Client: My target is a FeoA-like domain-containing protein, from a family associated with ferrous iron transport.

Target sequence: MEQSILSELAVKGDCKVLKIAGDRAIKKRLLEMGFVKGTEIYVEKVAPLGDPMELVLKGYHLSLRRDEAKHVFIEKL

Starting antibody Fv: VH: QVQLVQSGAEVKKPGSSVKVSCKASGGSTDLKFVSISWVRQAPGQGLEWMGGILPGFGTTNYAQKFQGRVTITADESTSTAYMELSSLRSEDTAVYYCARGDLLDDDIVWGQGTTVTVSS VL: DIQMTQSPSSVSTSVGDRVTITCRASQDISDDLAWYQQKPGKAPKLLIYDATSLESGVPSRFSGSGSGTDFTLTISTLQPEDFATYYCQQYYGKIYTFGGGTKVDIK

In silico complex, binder last:
């Protein structure tokens, strides 16, 4: 298993959240979206300009910018 | 400053169950962005993590040793977490602690401990 | 579950000595390791988190080092109040574990 950051995960990649970093505001926003240790994430696609990332987590689809996703530490599955 | 107050000491017979409570008070008692762990310590022995809950996310995790015997729950309306251990036996005699981690501020607070004695 | 092997199990030492305690994880846990101090009848007290970060209010004679699988707690100049039992704890992933503990006693 390999530790990395979500912003670097390839399209169609699967991962599990290990931890989140950043200031309190960034952490709160990520937690509110469901990014907590143990959450599984699938990178469904990336928008045409390479950002944002389109993700599936906890059965929901959501968009996340790479500069937000860099705060999410993951374990590739 | 938040404090964790645990329920009082218990004396139990083998084969029964115990449910220990852990109430947050005195500060931010919200359970939305916190983790609550249960840790026990048998007399003269080390610390043993039993499991934990993320109440705001509805997830629980248990150490393999306790899977099937332990149930951890939380009541956000009363800011209280619970740990229930079933099929008690003498080796379950221990002090049981709760610990609350704040996911935003990385603070941790411990309860005072609850002594559970299992004897026939 | 990730196993944490802590050594030594006990050490007899004197005020002023340097004390070194180690933990080894059964797999790479990055820096997701804490060190706790516990005195009889009391809840554990956090000393070090994220392997090397000193908790607020903890004296600077305590330090942590390591990453991956091998971790060390050092007490540079032992004080009378430092006689206690010390535990490492990993929090990598969703299941946590403690090391077996190290009792630091007066010689």
């Amino acid at each position: 298993m390999e530790q990395s950051i979500l912003s670097e995960l390839a399209v169609k990649g699967d991962c599990k959240v290990l931890k989140i970093a950043g200031d309190r505001a960034i952490k709160k926003r990520l937690l509110e979206m469901g990014f907590v240790k143990g959450t599984e994430i699938y990178v469904e696609k990336v928008a045409p300009l390479g950002d944002p990332m389109e993700l599936v987590l906890k059965g929901y689809h959501l968009s996340l910018r790479r500069d937000e996703a860099k705060h999410v530490f993951i374990e590739k599955l | 400053q938040v404090q964790l107050v645990q329920s009082g000491a218990e004396v139990k017979k083998p084969g029964s169950s115990v449910k220990v409570s852990c109430k947050a008070s005195g500060g931010s008692t919200d359970l939305k962005f916190v983790s609550i762990s249960w840790v026990r310590q048998a007399p003269g022995q080390g610390l043993e993590w039993m499991g934990g809950i993320l109440p705001g996310f509805g997830t629980t995790n248990y150490a393999q040793k306790f899977q099937g015997r332990v149930t951890i729950t939380a009541d956000e309306s009363t800011s209280t977490a619970y740990m229930e251990l079933s099929s008690l036996r003498s080796e379950d005699t221990a002090v049981y602690y709760c610990a609350r981690g704040d996911l935003l501020d990385d603070d941790i607070v411990w309860g005072q401990g609850t002594t559970v004695t299992v004897s026939s | 579950d990730i196993q944490m092997t802590q050594s030594p199990s006990s050490v007899s030492t004197s005020v002023g000595d340097r004390v070194t305690i180690t933990c080894r994880a059964s797999q790479d846990i990055s820096d997701d390791l804490a060190w706790y101090q516990q005195k009889p009848g009391k809840a554990p007290k956090l000393l070090i988190y994220d392997a090397t970060s000193l908790e607020s209010g903890v004296p600077s004679r305590f330090s942590g080092s390591g990453s991956g699988t091998d971790f060390t707690l050092t007490i540079s100049t032992l004080q009378p109040e430092d006689f206690a039992t010390y535990y490492c704890q990993q929090y990598y992933g969703k299941i946590y574990t403690f090391g077996g503990g190290t009792k630091v006693d007066i010689k």

Where does the antibody sit?

Consultant: The heavy chain meets a helical surface bearing Arg24, Lys27, Lys28, Leu31 and Glu32, plus Val36 in a loop. The light chain reaches Gln3, Leu18, Lys19 and Lys37. Every structure and binding outcome here is a computer prediction, not a measurement. H: and L: mark the antibody's heavy and light chains, each numbered sequentially, and target residues have no prefix. The parent is the best design so far.

Client: H:Phe33 packs against Lys28, Leu31 and Glu32, and H:Asp106 forms a salt bridge with Lys27. Does changing H:Phe33 to Val and H:Asp106 to Glu improve complementarity?

Consultant: No, predicted binding worsens sharply, and the mutant has no reliable pose. Valine may be too small to cover the helix, or glutamate too long for the bridge.

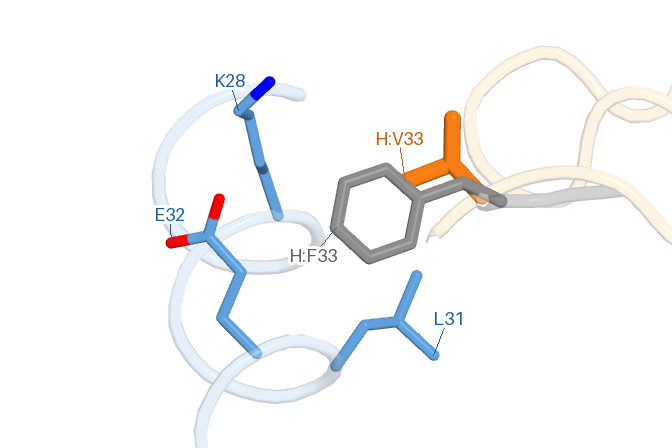
H:Phe33 to Val beside Lys28, Leu31 and Glu32, with the old side chain gray, the new one orange and target residues blue. In every panel, a dashed line is a polar contact in that particular model; the description keeps to bonds found in a majority of the models.

Client: H:Val34 makes no steady target contact. Does H:Val34 to Thr undermine the parent?

Consultant: No, it keeps pace in the predictions. Threonine is similar in shape and also stays off the target. The parent stands.

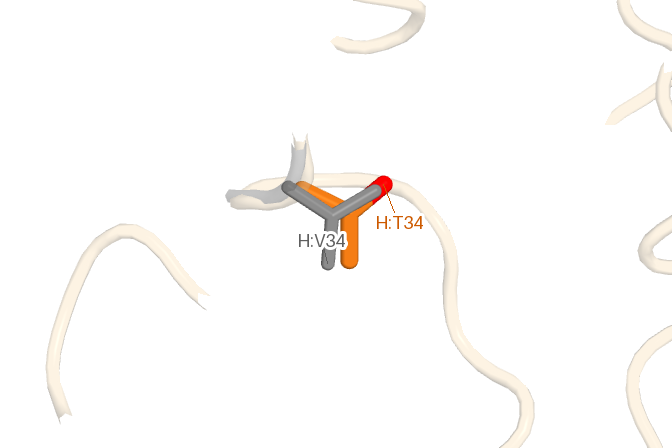
H:Val34 to Thr, with no target residue near enough to draw.

Client: H:Leu104 lies against Arg24, Lys27, Lys28 and Leu31, while H:Asp105 pairs with Arg24. With H:Leu104 to Met and H:Asp105 to Ser, does the mutant hold on as well?

Consultant: No, it is predicted to hold far less well, and its placement is uncertain. Losing leucine's branched shape, aspartate's charge or both could be responsible.

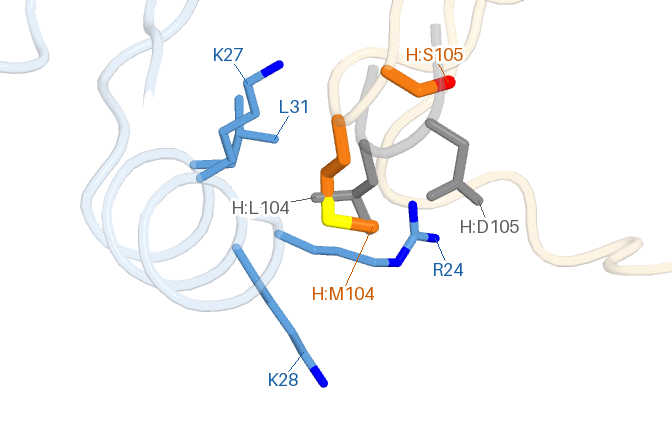
H:Leu104 to Met and H:Asp105 to Ser, with Arg24, Lys27, Lys28 and Leu31.

Client: H:Phe57 rests on Leu31 and Val36. Will H:Phe57 to Tyr engage the target more strongly?

Consultant: No, about as strongly in the model, so it is not adopted here. Tyrosine keeps the Val36 packing and hydrogen-bonds to the Leu31 backbone, but H:Phe33 loses touch with Lys28. The gain and loss may cancel.

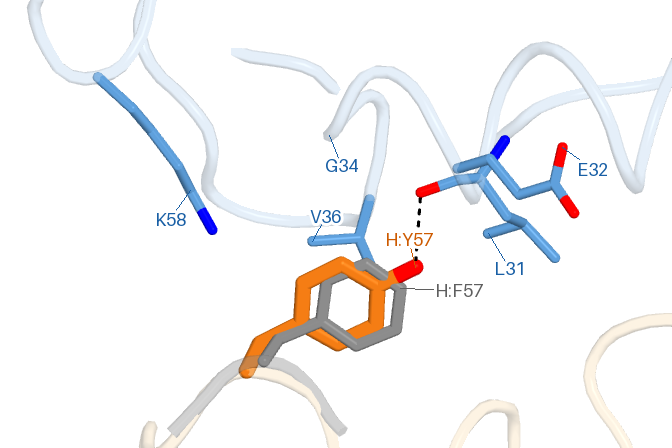
H:Phe57 to Tyr, with Leu31, Glu32 and Val36.

Client: H:Asp105 bridges to Arg24, and L:Gly93 has a backbone hydrogen bond with Lys37. Does combining H:Asp105 to Pro with L:Gly93 to Gln compromise binding?

Consultant: Yes, severely, according to the prediction, which finds no trustworthy pose. Proline restricts the backbone and glycine permits unusual bends, so either change could distort its loop.

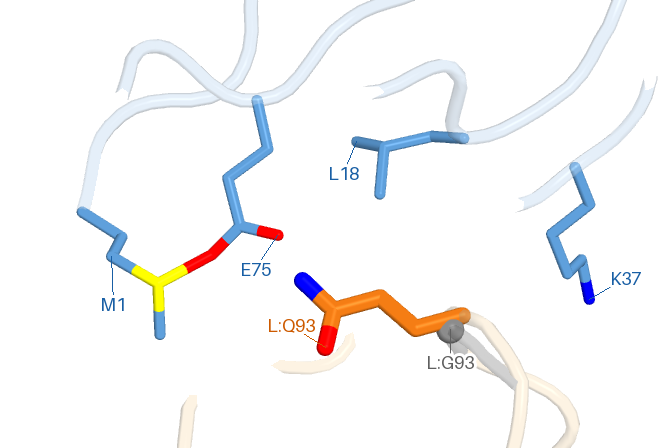
L:Gly93 to Gln, overlaid on the parent's pose near Leu18, Lys37 and Glu75.

Client: If the parent acquires H:Phe57 to Met, at that contact with Leu31 and Val36, which way does binding move?

Consultant: Downward, the model suggests. Methionine touches both residues, but a flexible chain probably covers this nonpolar patch less well than a flat ring.

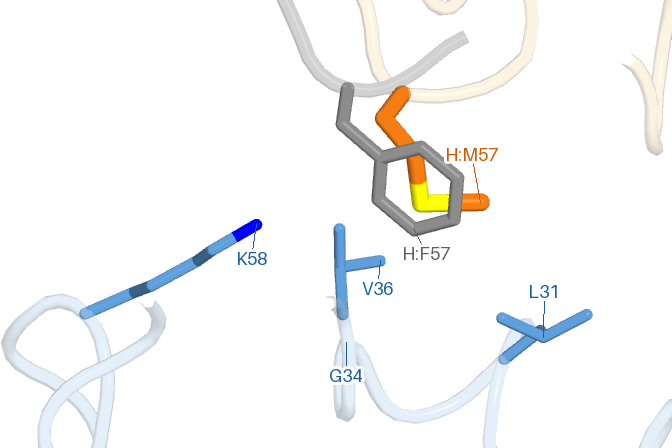
H:Phe57 to Met, with Leu31, Gly34 and Val36.

Client: L:Lys94 only grazes Lys37. Does L:Lys94 to Asp, together with H:Phe57 to Tyr over Leu31 and Val36, improve complementarity?

Consultant: Yes, predicted binding improves, and this mutant becomes the parent. H:Tyr57 again bonds to the Leu31 backbone, and L:Asp94 forms a salt bridge with Lys16. Since tyrosine alone is neutral, the gain probably depends on replacing a positive charge that sits among target lysines.

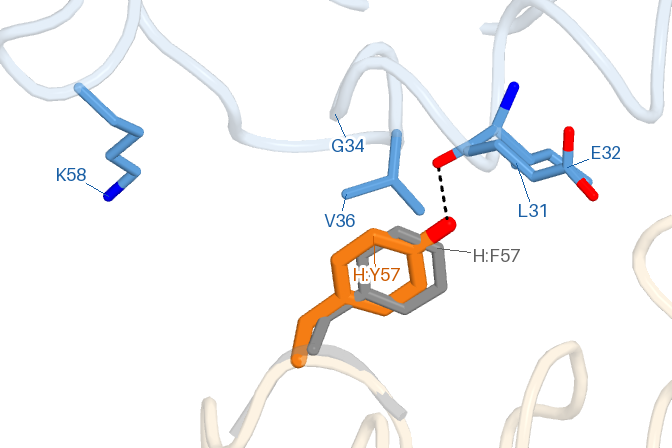
H:Phe57 to Tyr, with Leu31, Val36 and Lys58.

Client: L:Tyr96 just brushes Lys37. Does L:Tyr96 to Leu undermine the new parent?

Consultant: No, computed binding stays level. Leucine's contact is equally marginal, so the ring seems to add little. The parent keeps tyrosine.

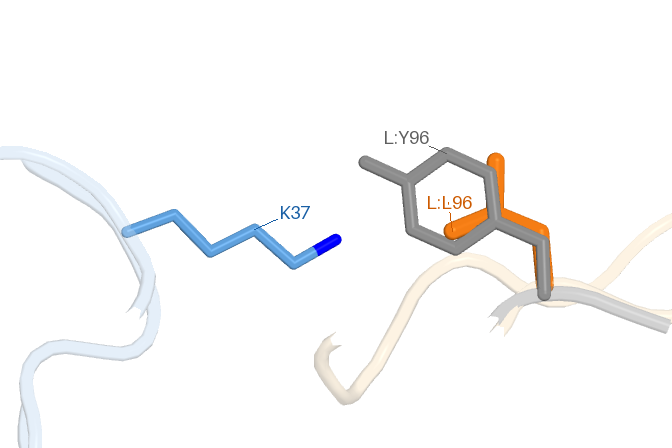
L:Tyr96 to Leu near Lys37.

Client: H:Leu54 packs on Val36, and L:Asp94 pairs with Lys16. After H:Leu54 to Glu and L:Asp94 to Glu, does the mutant hold on as well?

Consultant: No, its predicted hold is weaker. L:Glu94 keeps the salt bridge and packs against Lys16 and Gly38, while H:Glu54 hardly reaches Val36 or Lys37. Lost nonpolar packing is a plausible cause, though neither change appears alone.

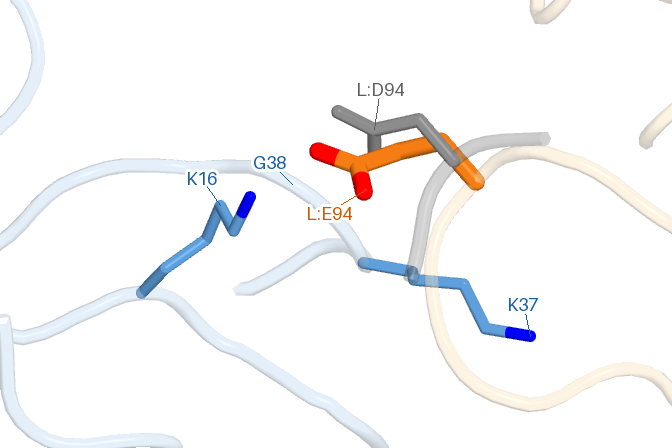
L:Asp94 to Glu, with Lys16, Lys37 and Gly38.

Client: L:Tyr92 lies against Leu18 and Glu75. Will L:Tyr92 to Asn, with L:Asp94 to Gln at the Lys16 bridge, strengthen engagement?

Consultant: No, expected binding is about the same, and the parent stays. L:Asn92 has no steady contact, and L:Gln94 trades the bridge for packing on Gly38. The contacts don't explain this tolerance, but it hints that removing L:Lys94 matters more than making the bridge.

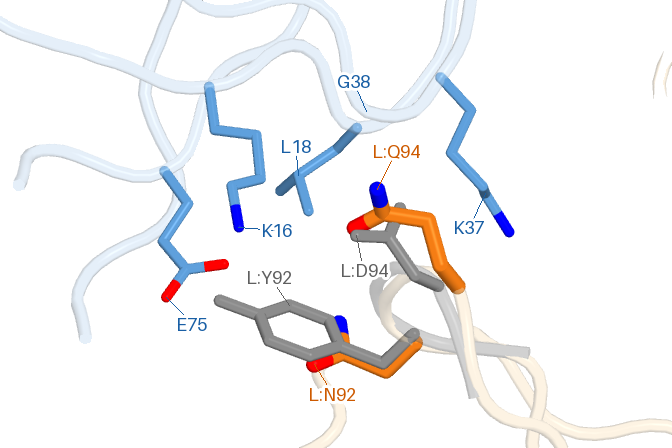
L:Asp94 to Gln and L:Tyr92 to Asn, with Lys16, Leu18, Gly38 and Glu75.

Client: H:Phe33 covers Lys28, Leu31 and Glu32, and L:Tyr91 has a backbone hydrogen bond with Lys37. Do H:Phe33 to Lys and L:Tyr91 to Glu compromise binding?

Consultant: Yes, the prediction is worse. L:Glu91 keeps that bond, and L:Tyr92 gains a similar one. H:Lys33 forms a salt bridge with Glu32 but leaves Lys28 and Leu31. The new polar contacts may not repay the loss of the rings.

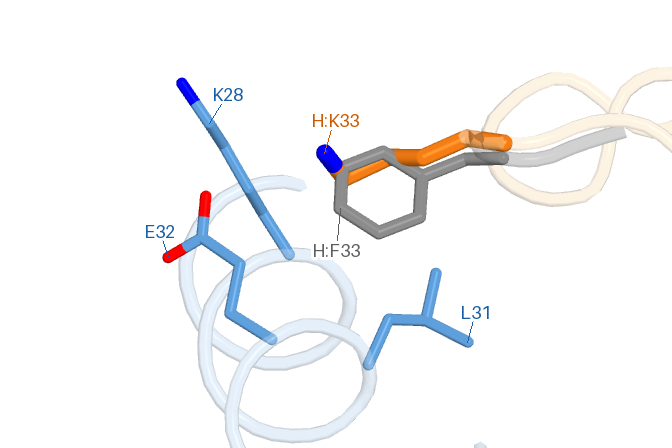
H:Phe33 to Lys, with Lys28, Leu31 and Glu32.

Client: H:Tyr57 engages Val36 and the Leu31 backbone, and L:Gly93 bonds to Lys37. Where would H:Tyr57 to Arg plus L:Gly93 to Asn move binding?

Consultant: Steeply downward in the model, with no dependable pose. Arginine brings charge to a nonpolar patch on a lysine-rich surface, and replacing glycine may strain the loop. Either could account for it.

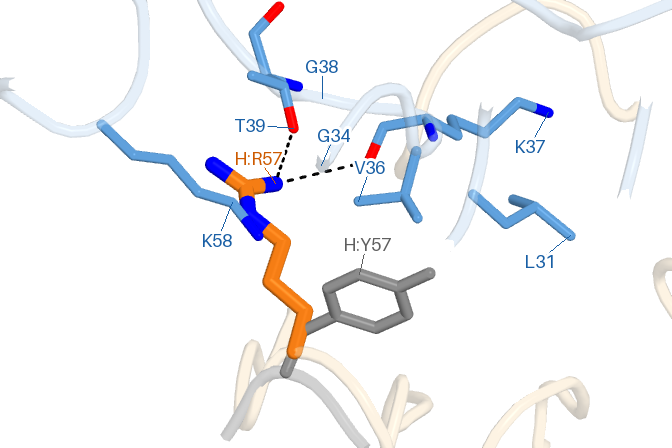
H:Tyr57 to Arg, with Leu31, Val36, Lys37 and Lys58.

Client: Does H:Phe33 to Tyr, over Lys28, Leu31 and Glu32, improve complementarity alongside L:Tyr96 to Trp, at the fringe of Lys37?

Consultant: No, computed binding worsens. H:Tyr33 keeps only Leu31, and L:Trp96 makes no steady contact. The hydroxyl may shift the ring along the helix, or the bulky tryptophan may disturb its neighbors.

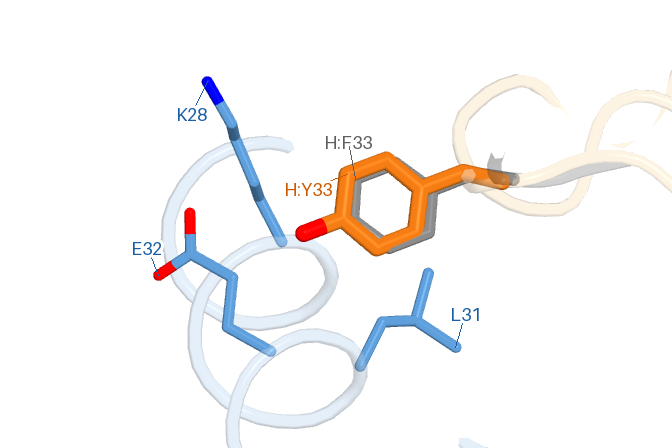
H:Phe33 to Tyr, with Lys28, Leu31 and Glu32.

Client: H:Leu104 packs along the helix and has a backbone hydrogen bond with Lys27, while H:Tyr57 meets Leu31 and Val36. Do H:Leu104 to Val and H:Tyr57 to Leu undermine the parent?

Consultant: Yes, predicted binding falls a long way, and no convincing pose emerges. Both replacements are nonpolar but smaller, which suggests that reach and shape matter at one or both positions.

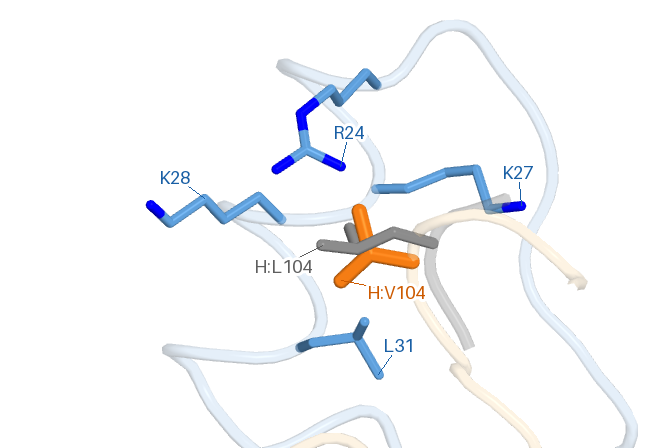
H:Leu104 to Val, with Arg24, Lys27, Lys28 and Leu31.

Client: L:Asp32 forms a salt bridge with Lys19. With L:Asp32 to Phe, does the mutant hold on as well?

Consultant: Yes, and even better in the prediction, so it becomes the parent. The ring packs on Leu18 and Lys19, although both this bridge and the one from L:Asp31 to Lys19 disappear. Burying leucine and lysine's hydrocarbon stem probably outweighs exposed charge pairs, which compete with water.

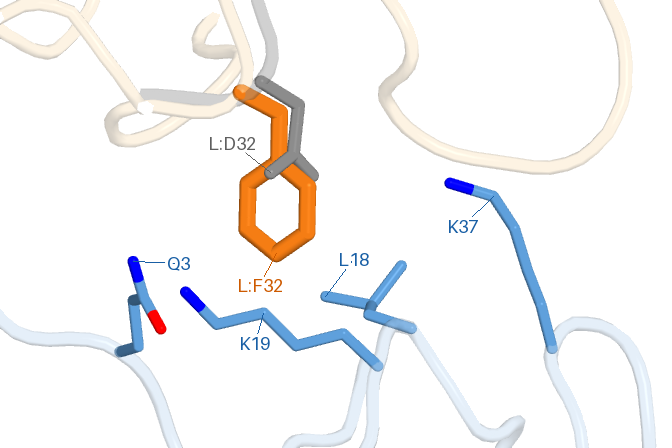
L:Asp32 to Phe, with Gln3, Leu18, Lys19 and Lys37.

Client: Neither H:Val34 nor H:Gly101 touches the target steadily. Will H:Val34 to Thr with H:Gly101 to Gln strengthen engagement?

Consultant: Yes, modelled binding is stronger, and both changes carry forward. Neither new residue makes steady contact, and H:Asp105 loses its bridge to Arg24, so contacts don't explain the gain. Threonine alone is neutral in the starting design, which points to glutamine or the combination, perhaps through loop shape.

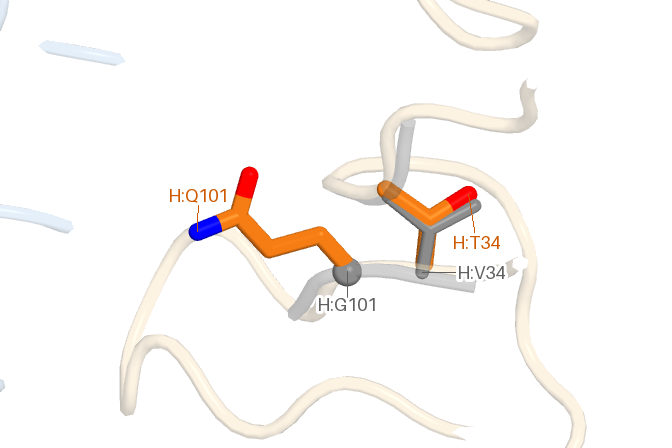
H:Val34 to Thr and H:Gly101 to Gln, with no target residue close enough to show.

Client: L:Ser30 hydrogen-bonds to Gln3, and L:Tyr96 skims Lys37. Do L:Ser30 to Asp and L:Tyr96 to Leu compromise binding?

Consultant: Yes, predicted binding declines. L:Asp30 only grazes Met1, Gln3 and Leu18, L:Leu96 remains marginal, and L:Tyr92 loses a hydrogen bond to Glu75. The leucine change alone is neutral in an earlier parent, so aspartate is the likelier cause.

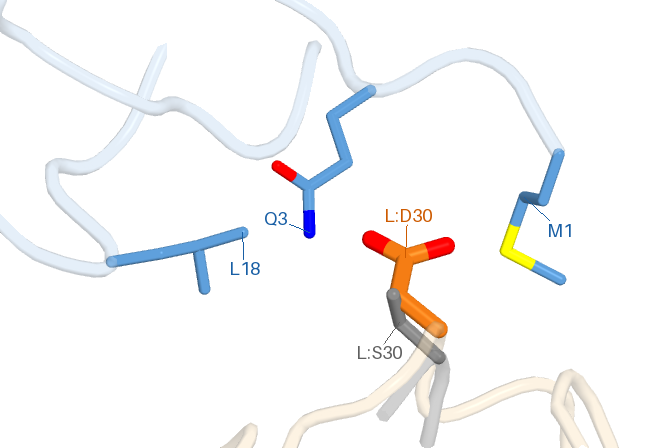
L:Ser30 to Asp, with Met1, Gln3 and Leu18.

Client: Which design is best overall?

Consultant: The one combining H:Val34 to Thr, H:Phe57 to Tyr, H:Gly101 to Gln, L:Asp32 to Phe and L:Lys94 to Asp. It is predicted to bind far better than the start, with a confidently modelled interface.

Final sequence: VH: QVQLVQSGAEVKKPGSSVKVSCKASGGSTDLKFTSISWVRQAPGQGLEWMGGILPGYGTTNYAQKFQGRVTITADESTSTAYMELSSLRSEDTAVYYCARQDLLDDDIVWGQGTTVTVSS VL: DIQMTQSPSSVSTSVGDRVTITCRASQDISDFLAWYQQKPGKAPKLLIYDATSLESGVPSRFSGSGSGTDFTLTISTLQPEDFATYYCQQYYGDIYTFGGGTKVDIK

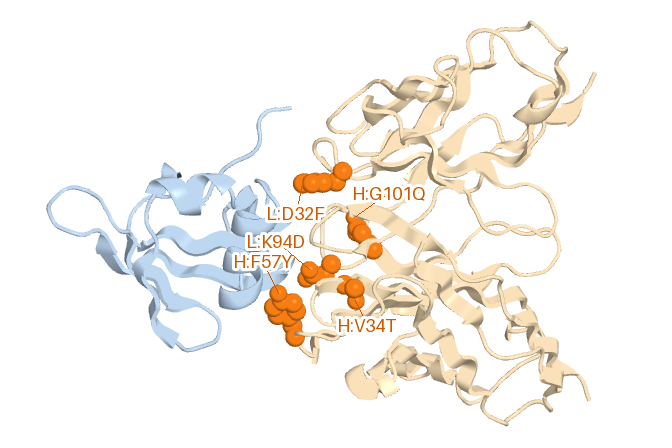
The final complex, with the target pale blue, the binder pale orange and side chains that differ from the start as orange spheres.

Client: So what does this target want from a binder?

Consultant: The predictions favor well-fitted nonpolar side chains on two patches. Around Leu31 and Val36, that means H:Phe33, H:Leu54, H:Leu103, H:Leu104 and an aromatic ring at H:57. Over Leu18 and Lys19, phenylalanine at L:32 is preferred to aspartate.

Polar contacts complete the modelled interface: H:Asp106 with Lys27, L:Ser30 and L:Asp31 with Gln3, the L:Tyr91 backbone with Lys37, and L:Asp94 with Lys16. L:94 seems to suit an acidic or neutral residue better than lysine. L:Tyr92 meets Leu18 and Glu75 but appears replaceable, while H:Gln101 may help indirectly.

The predictions discourage shrinking or charging the heavy chain's packing residues, replacing L:Gly93 and putting aspartate at L:30, though most of that evidence comes from paired changes. They also give little reason to preserve a salt bridge where good nonpolar packing is available instead.